Computed effects of side-chain replacements in a two-helix minibinder against the YdeE regulator from Gracilibacillus

The target was YdeE from Gracilibacillus, a predicted transcriptional regulator annotated as containing an AraC-type DNA-binding domain; the chain used may be only one domain of it. Regulators of the AraC type are bacterial proteins that control transcription by binding DNA.

Target sequence: MKKVKKDGFTAVGLIVKQDWEGLIREMPVKWDIFKNHVTEIENRKTNVMMDISLKQQHGIYTQFICAETDDHASVPNGMQMQKIPTHHYLHHLHHGSLVGIAETFGEMYQYGKDNGIELENMKIDIGYTIQGNETHHDLYIKITD

The site combined greasy and acidic features. One target helix offered W20, L23, I24, M27, P28 and W31, with the acidic residues E21 and D32 among them. A second helical stretch added L98, V99, I101 and A102. Strand residues D51, Y61, D125 and Y128 completed the main surface, with a loop around I130 to E134 at its edge.

The binder was a 63-residue minibinder that met the target through two helices.

Starting design: MRETETLRERYRRMKRLAERLLARYERRKDGATPRERFRLAYALKFAASALIELASLVEEEER

This is the structural model for those sequences.
């Protein structure tokens, strides 16, 4: 686990704002929709996709299923563009199952506690593919400024 | 019922949901399409996240 500065970037995708049960129900559906339409996003910078936890407030999570683009990407109907600022993050490369990502984020938060690194709720999970056969995810948790 | 639900009851309810999703995943994974496997695994990911958070909150409350 390593502290890194990640430069700001632009992404285009779908927002899901729900509690845990709503996320369990709706995120898989929105991923199917996003995967079916991701090729409509011009000027994508990579072939991998992301799930960003933008914020959490009172048990409601704002998730952003997205792909990184340049600043001039057209935004397909039903999608939106977000600009993510430059931040410092705790970074870890996750090897393993999709389900195991939950445990890895938990270990990253514990690492922050053990090392005096103040971590926030904002998280980035990079590595999703259209085929769904990925085994590696780059995980980031925002460090308090 | 929901009005009186404790953190421990929320944890148990989420655990039952996660167990059902896991059982479905195990039954389906060898015969499922890549899309179906992803949907089940992704739902399980969020259920696992919820259980980790709820377990932490229950532990803190009972301290």
């Amino acid at each position: 686990m390593k502290k890194v500065k990640k430069d700001g970037f632009t992404a285009v995708g779908l927002i899901v704002k729900q509690d845990w049960e709503g996320l369990i129900r709706e995120m898989p559906v929105k991923w199917d929709i996003f995967k079916n339409h991701v090729t409509e996003i011009e000027n994508r910078k990579t072939n991998v996709m992301m799930d960003i936890s933008l914020k959490q407030q009172h048990g409601i999570y704002t998730q952003f299923i997205c792909a990184e683009t340049d600043d001039h990407a057209s935004v397909p109907n039903g999608m939106q563009m977000q600009k993510i600022p430059t931040h410092h993050y705790l970074h870890h490369l996750h090897h393993g199952s999709l389900v195991g990502i939950a445990e890895t984020f938990g270990e990253m938060y514990q690492y922050g506690k053990d090392n005096g690194i103040e971590l926030e709720n904002m998280k980035i999970d990079i590595g999703y593919t259209i085929q769904g056969n990925e085994t590696h995810h780059d995980l980031y948790i925002k460090i308090t400024d | 019922m929901r009005e009186t639900e404790t953190l421990r009851e929320r944890y148990r309810r989420m655990k039952r949901l996660a167990e059902r999703l896991l059982a479905r995943y195990e039954r389906r994974k060898d015969g499922a399409t890549p899309r179906e496997r992803f949907r089940l695994a992704y739902a399980l990911k969020f259920a696992a996240s919820a259980l980790i958070e709820l377990a932490s909150l229950v532990e803190e409350e009972e301290r």

In helix 1 of the binder, R13 formed a salt bridge with target E21, while M14 and L17 lay against I24. Helix 2 supplied most of the interface. R35 and R39 both paired with D32, F38 and Y42 covered W31, L98 and Y128, K45 paired with D51 and D125, and F46, S49, A50 and E53 surrounded W20.

The structures and the effects reported here all came from a structural model; they are plausible predictions that no experiment has confirmed. In each step the replacements were made on the reference, meaning the best-ranked design up to that point.

Step 1. The replacement was A43→L, in the middle of binder helix 2. A43 was a small residue that only grazed target residues I24 and P28. The variant was far inferior by the score, and the reference stayed as it was. L43 made fuller contact with I24 and P28, and E53 gained a salt bridge with K123, but M14 lost its contact with I24 and R35 its hydrogen bond to N36. Leucine adds bulk without any polar group, and its extra contact probably did not repay those losses, although they hardly account for so large a drop.

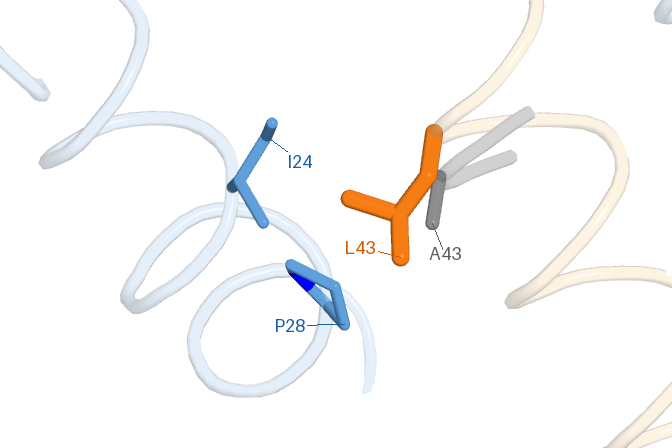
Close-up of A43→L, with the old side chain in gray, the new one in orange, and target residues I24 and P28 in blue. Throughout, dashed lines are the polar contacts of just the one model drawn; a bond that most other predictions lack is treated as absent in the text.

Step 2. Two alanines of helix 2 were enlarged together, A41→M + A50→L. A41 rested on target L98, and A50 on W20. The calculation strongly disfavored the pair, so the reference was kept. M41 reached V99 as well as L98, and L50 reached Y61 as well as W20. However, F46 lost its contacts with W20 and M27, and S49 its contact with W20. The larger side chains may have crowded out these neighbors, but the step does not show which replacement did the harm.

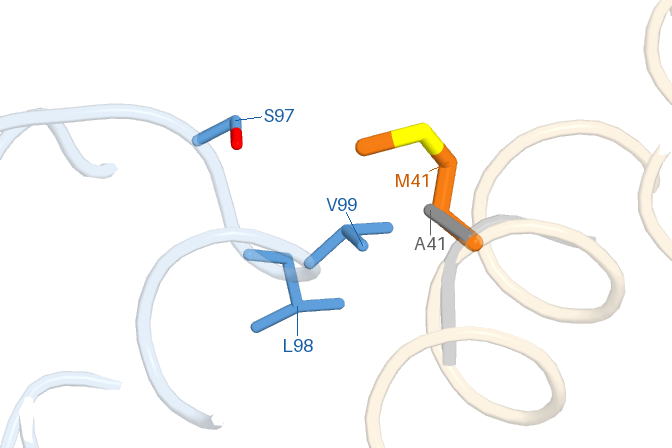
Close-up of A41→M with target residues S97, L98 and V99.

Step 3. The replacements were L21→I + Y42→W. L21, in helix 1, scarcely met target I24. Y42, in helix 2, lay against M27, P28, W31, L98 and Y128 and hydrogen-bonded to W31 and D51. Predicted affinity fell sharply, and the design was not carried forward. W42 kept the same nonpolar neighbors and also touched D51, but without the hydrogen bonds; R35 and K45 each lost one too. The greater size of tryptophan is a possible reason, though a contribution from I21 cannot be excluded.

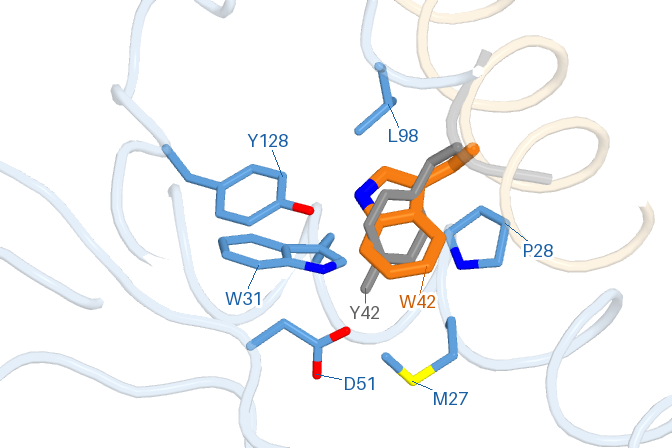
Close-up of Y42→W with target residues M27, P28, W31, D51, L98 and Y128.

Step 4. L21→F was combined with R35→Y. L21 again began with only marginal contact to I24, while R35, near the start of helix 2, held a salt bridge with D32 and a hydrogen bond to N36. The double variant was a much poorer predicted binder than the reference, which remained in place. F21 now lay against I24, and Y35 still touched D32 but without an ionic pair. Losing a positive charge opposite an acidic residue probably hurt, yet the change at position 21 was not tested separately.

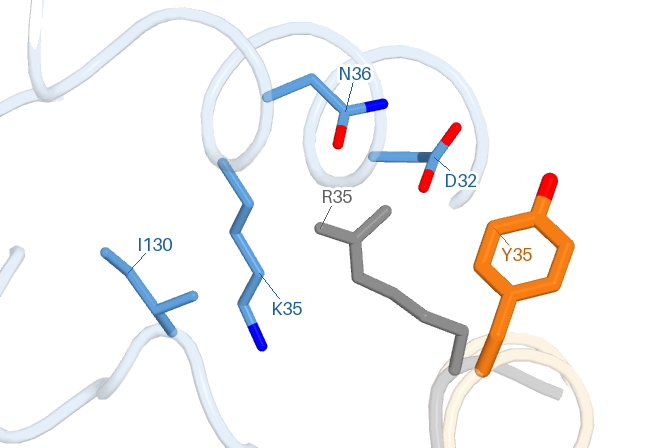
Close-up of R35→Y with target residues D32, K35, N36 and I130.

Step 5. The single replacement F38→M exchanged an aromatic residue of helix 2 for a flexible nonpolar one. F38 had covered W31, K35, L98 and Y128 of the target. The score was essentially unchanged, and the reference was retained. M38 gave up all four of those neighbors and touched G132 instead, while Y42 gained a hydrogen bond to K35 and R35 a contact with D32. These gains may have offset the loss, which suggests that the broad contact of F38 was worth less than it appeared.

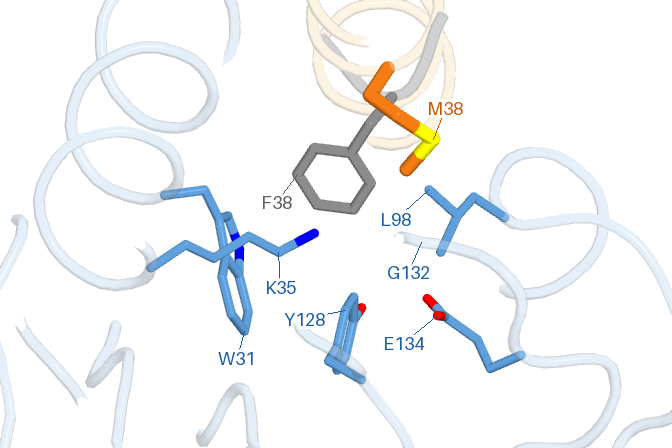
Close-up of F38→M with target residues W31, K35, L98, Y128, G132 and E134.

Step 6. F38→L + R39→Y altered two adjacent residues of helix 2. F38 had the contacts described in step 5; R39 touched P28 and D32 and formed a salt bridge with D32. The calculation made no clear distinction between this variant and the reference, which was not replaced. L38 touched G132, and Y39 kept P28 but lost the ionic pair. Y42 lost its hydrogen bond to W31 and gained one to K35, and E53 gained one to Q56. R35 still offered a positive charge to D32, which may be why the loss of R39 was tolerated here.

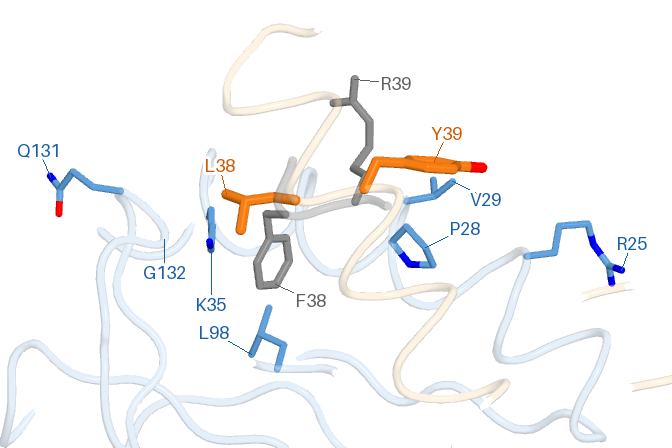
Close-up of F38→L + R39→Y with target residues R25, P28, V29, K35, L98, Q131 and G132.

Step 7. A50→H placed a larger, polar ring at a position in helix 2 where alanine rested on target W20. The variant was predicted to bind more weakly, and the reference stood. H50 still touched W20, and R13 came into contact with it as well, but F46 and S49 both lost theirs. The likely reason is size: the histidine seems to have taken space on W20 that its neighbors had used.

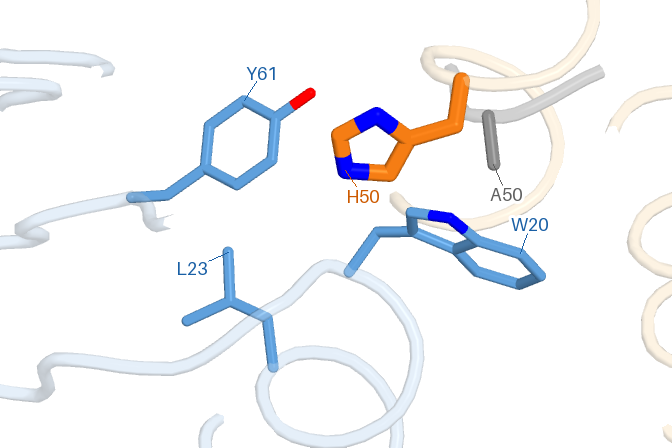
Close-up of A50→H with target residues W20, L23 and Y61.

Step 8. K45→E reversed a charge in helix 2. K45 formed salt bridges with D51 and D125, hydrogen-bonded to Y128, and lay against L98, V99 and I101. Despite the reversal, the variant was about level with the reference by the score and was not adopted. E45 lost both ionic pairs, but its side chain hydrogen-bonded to the backbone of G100, I101 and A102 while still touching L98 and V99. The new hydrogen bonds probably compensated for the lost charge pairing.

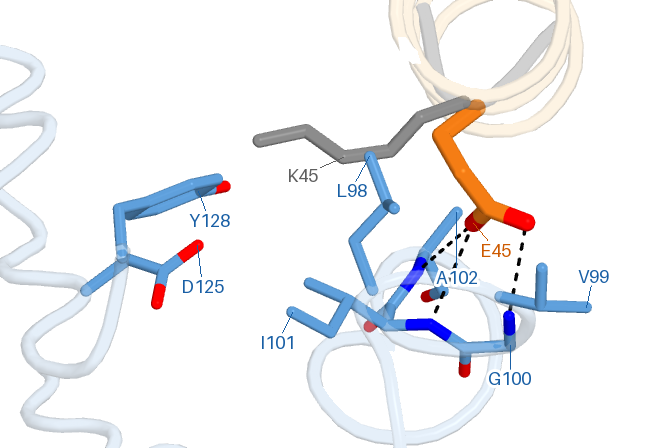
Close-up of K45→E with target residues L98, V99, G100, I101, A102, D125 and Y128.

Step 9. The replacements were R13→M + F38→Y, one in each helix. R13 formed a salt bridge with E21, and F38 covered W31, K35, L98 and Y128. The combination was inferior by the score, so the reference did not change. M13 barely met E21, Y38 touched only G132, and R35 lost its hydrogen bond to N36. Because methionine at 38 had been tolerated, the lost charge pair at E21 is a plausible contributor, but the two replacements were not separated.

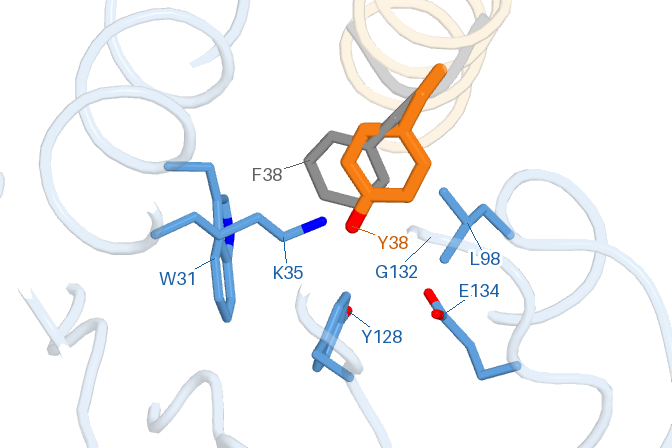
Close-up of F38→Y with target residues W31, K35, L98, Y128, G132 and E134.

Step 10. A43→R returned to the small residue in the middle of helix 2 that only grazed I24 and P28. This variant was superior by the score and became the new reference. R43 lay against I24 and P28, and its side chain hydrogen-bonded to the backbone of I24. L17 lost its contact with I24, and Y42 its contact with P28. Unlike the leucine of step 1, arginine brought a polar, charged group along with its length, and the hydrogen bond is the likeliest source of the gain.

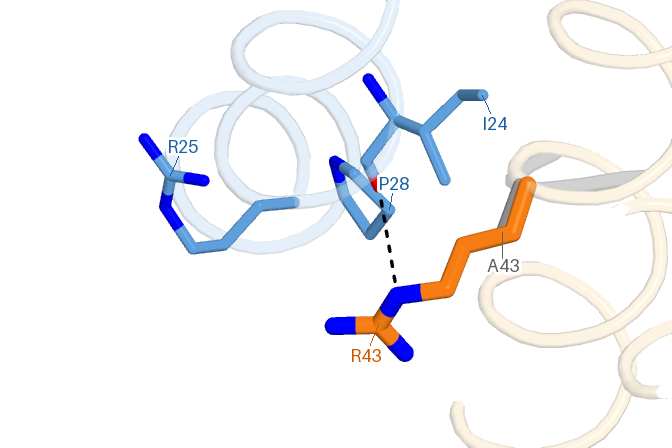
Close-up of A43→R with target residues I24, R25 and P28.

Step 11. With R43 now in the reference, R39→A + A47→Q was made in helix 2. R39 touched P28 and formed a salt bridge with D32, while A47 barely reached I24. Predicted affinity fell by a large margin, and the reference was kept. A39 hardly met P28, and Q47 lay against I24 while M14 lost its contact there. The salt bridge was gone, but it had also been lost in step 6 without clear cost, so the bulk added at position 47 may have mattered too.

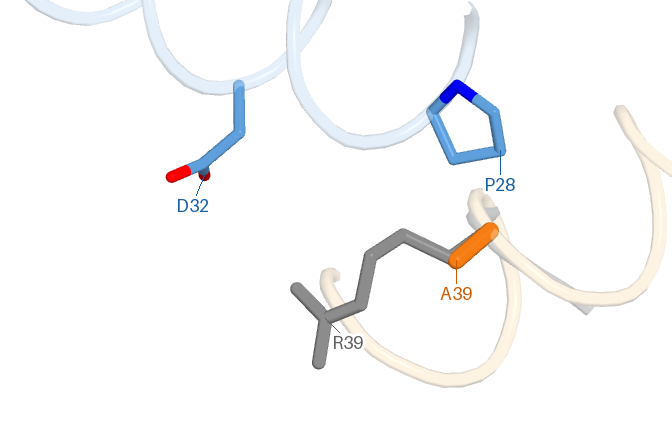
Close-up of R39→A with target residues P28 and D32.

Step 12. A48→S + E53→Q made two modest changes of polarity in helix 2. A48 scarcely touched A102; E53 lay against W20 and hydrogen-bonded to Y61. The outcome was a near tie, and the reference was left alone. S48 remained marginal, and Q53 kept both the contact with W20 and the hydrogen bond to Y61. With the direct contacts preserved, little change would be expected, and the negative charge of E53 seems not to have been essential.

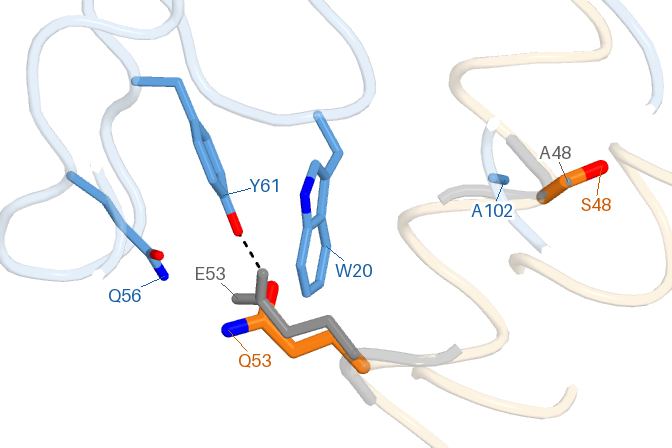
Close-up of A48→S + E53→Q with target residues W20, Q56, Y61 and A102.

Step 13. L44→V + F46→E trimmed one nonpolar residue and replaced another with an acid. L44 lay against V99, and F46 covered W20, L23, M27 and Q63. The pair was favored by the calculation and became the reference. V44 kept V99, whereas E46 touched L23 and I24 and sat close to D51, a like charge. K45 lost its salt bridge with D125 and its hydrogen bond to Y128, while Y25 gained contact with V99 and the R43 side chain hydrogen-bonded to the backbone of R25 as well. The contacts do not readily explain this gain, nor do they show which replacement produced it.

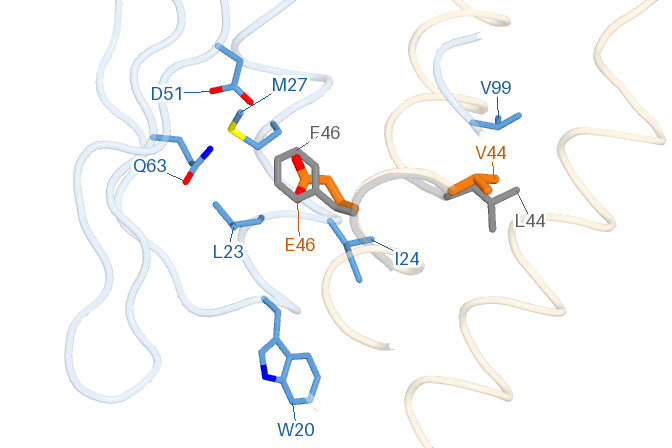
Close-up of L44→V + F46→E with target residues W20, L23, I24, M27, D51, Q63 and V99.

Step 14. R13→L + A47→L was made on the reference that now carried R43, V44 and E46. R13 held its salt bridge with E21, and A47 barely touched I24. The calculation disfavored the variant heavily, and the reference was unchanged. L13 had no lasting contact with the target. L47 lay against I24, but M14 no longer did, and R43 lost its hydrogen bond to the backbone of R25. Loss of charge at 13 and added bulk at 47 are both plausible causes, and they remained entangled.

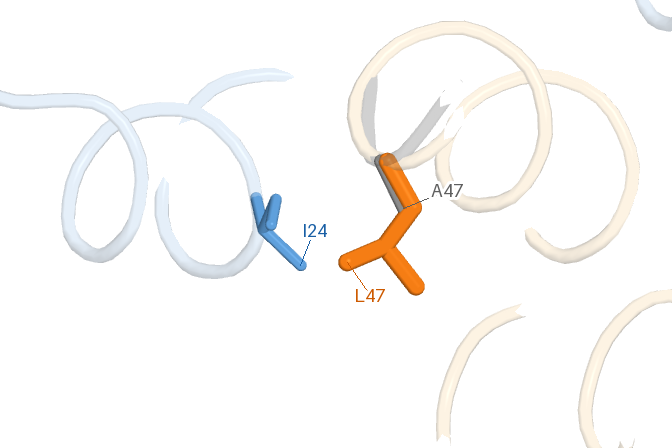
Close-up of A47→L with target residue I24.

Step 15. A47→M tested position 47 alone, starting from the same marginal contact with I24. It was a poorer predicted binder, and the reference held. M47 lay against I24, and M14 again lost its contact with that residue. The larger side chain appears to have displaced a helix 1 contact rather than added to it, so extra bulk at position 47 was costly even by itself.

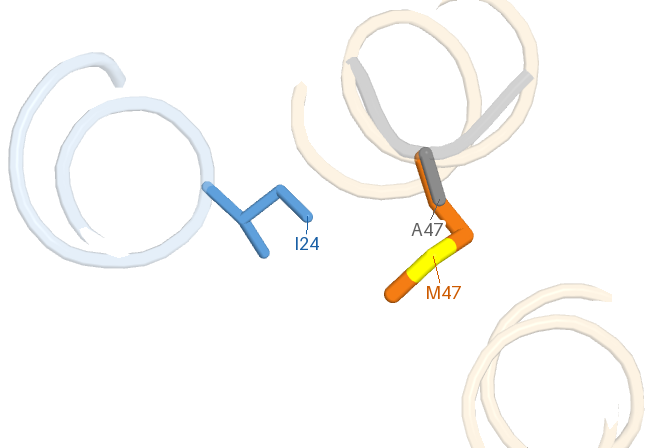
Close-up of A47→M with target residue I24.

Step 16. Y42→F + R43→Q removed a hydroxyl and a charge from neighboring residues of helix 2. Y42 lay against M27, W31, L98 and Y128 and hydrogen-bonded to W31 and D51; R43 touched I24 and P28, and its side chain hydrogen-bonded to the backbone of I24 and R25. By the score the variant and the reference were practically equal, and no change was carried forward. F42 and Q43 kept all the nonpolar contacts but none of the hydrogen bonds. The preserved nonpolar contact probably carried most of the predicted contribution at these two positions.

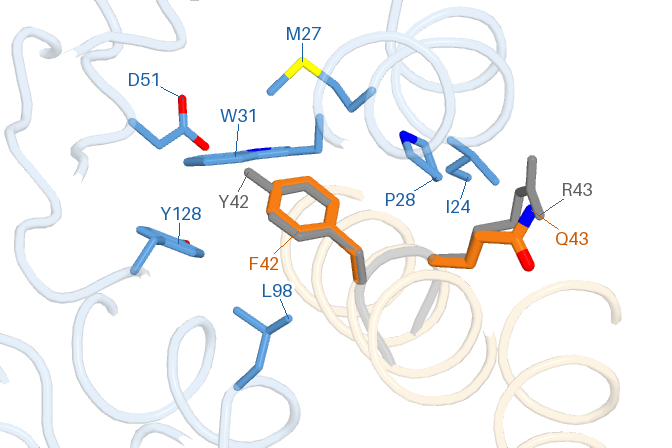
Close-up of Y42→F + R43→Q with target residues I24, M27, P28, W31, D51, L98 and Y128.

Step 17. R43→A restored alanine at position 43, removing the contacts with I24 and P28 and the hydrogen bonds to the backbone of I24 and R25. Predicted affinity was much the same, and the reference was retained. A43 only brushed I24 and P28, while E46 gained a contact with M27. Arginine had helped in step 10, before V44 and E46 were present; in their company its advantage was no longer evident, perhaps because E46 now also touched I24.

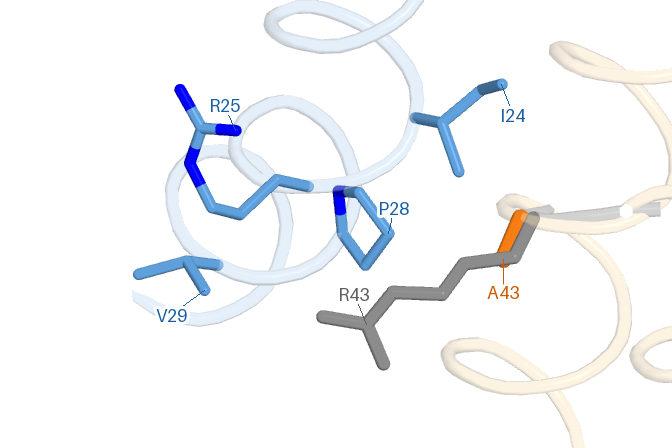
Close-up of R43→A with target residues I24, R25, P28 and V29.

The best design overall was therefore the reference set in step 13, which differed from the start by A43→R, L44→V and F46→E. It was superior to the starting design by the score, and the model placed its interface with confidence.

Final design: MRETETLRERYRRMKRLAERLLARYERRKDGATPRERFRLAYRVKEAASALIELASLVEEEER

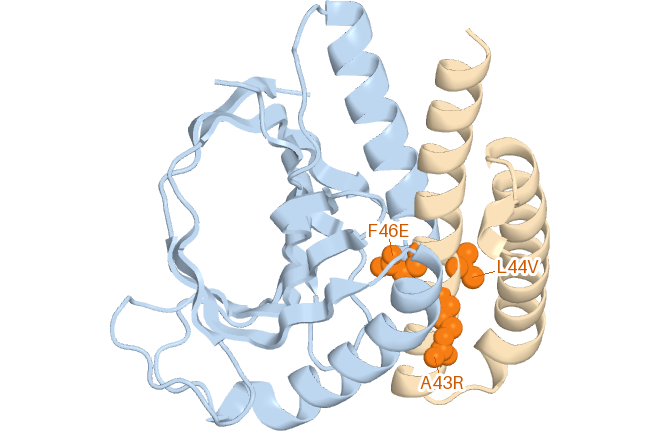
The whole final complex, with the target in pale blue, the binder in pale orange, and the side chains that differ from the start as orange spheres.

What this target wants from a binder, as far as these predictions go, is a helix that lays nonpolar side chains along W31, L98 and Y128, with positive charges toward the acidic residues. Position 42 favored an aromatic side chain: tyrosine and phenylalanine appeared interchangeable, whereas the variant with tryptophan fared badly alongside a change at 21. Position 38 was more forgiving, since methionine alone was tolerated.

The predictions favor keeping arginine at 13, facing E21, and at 35, facing D32, because every variant that lost either one scored worse, though always with a second replacement present. The case for arginine at 39 is weaker, as its loss was tolerated once and accompanied a large drop once. At 45, either lysine or glutamate served, each through different polar contacts.

Small residues are favored where the helix runs close to I24 and W20. Alanine at 47 and 50 did better than the larger side chains tried there, and alanine at 41 is probably best left alone. Position 43 accepted arginine or alanine but not leucine. Valine at 44 with glutamate at 46 was favored as a pair, for reasons the contacts leave open. The main thing to avoid, on this evidence, is filling a marginal contact with bulk: a new touch on I24 or W20 often came at the expense of a neighbor already there.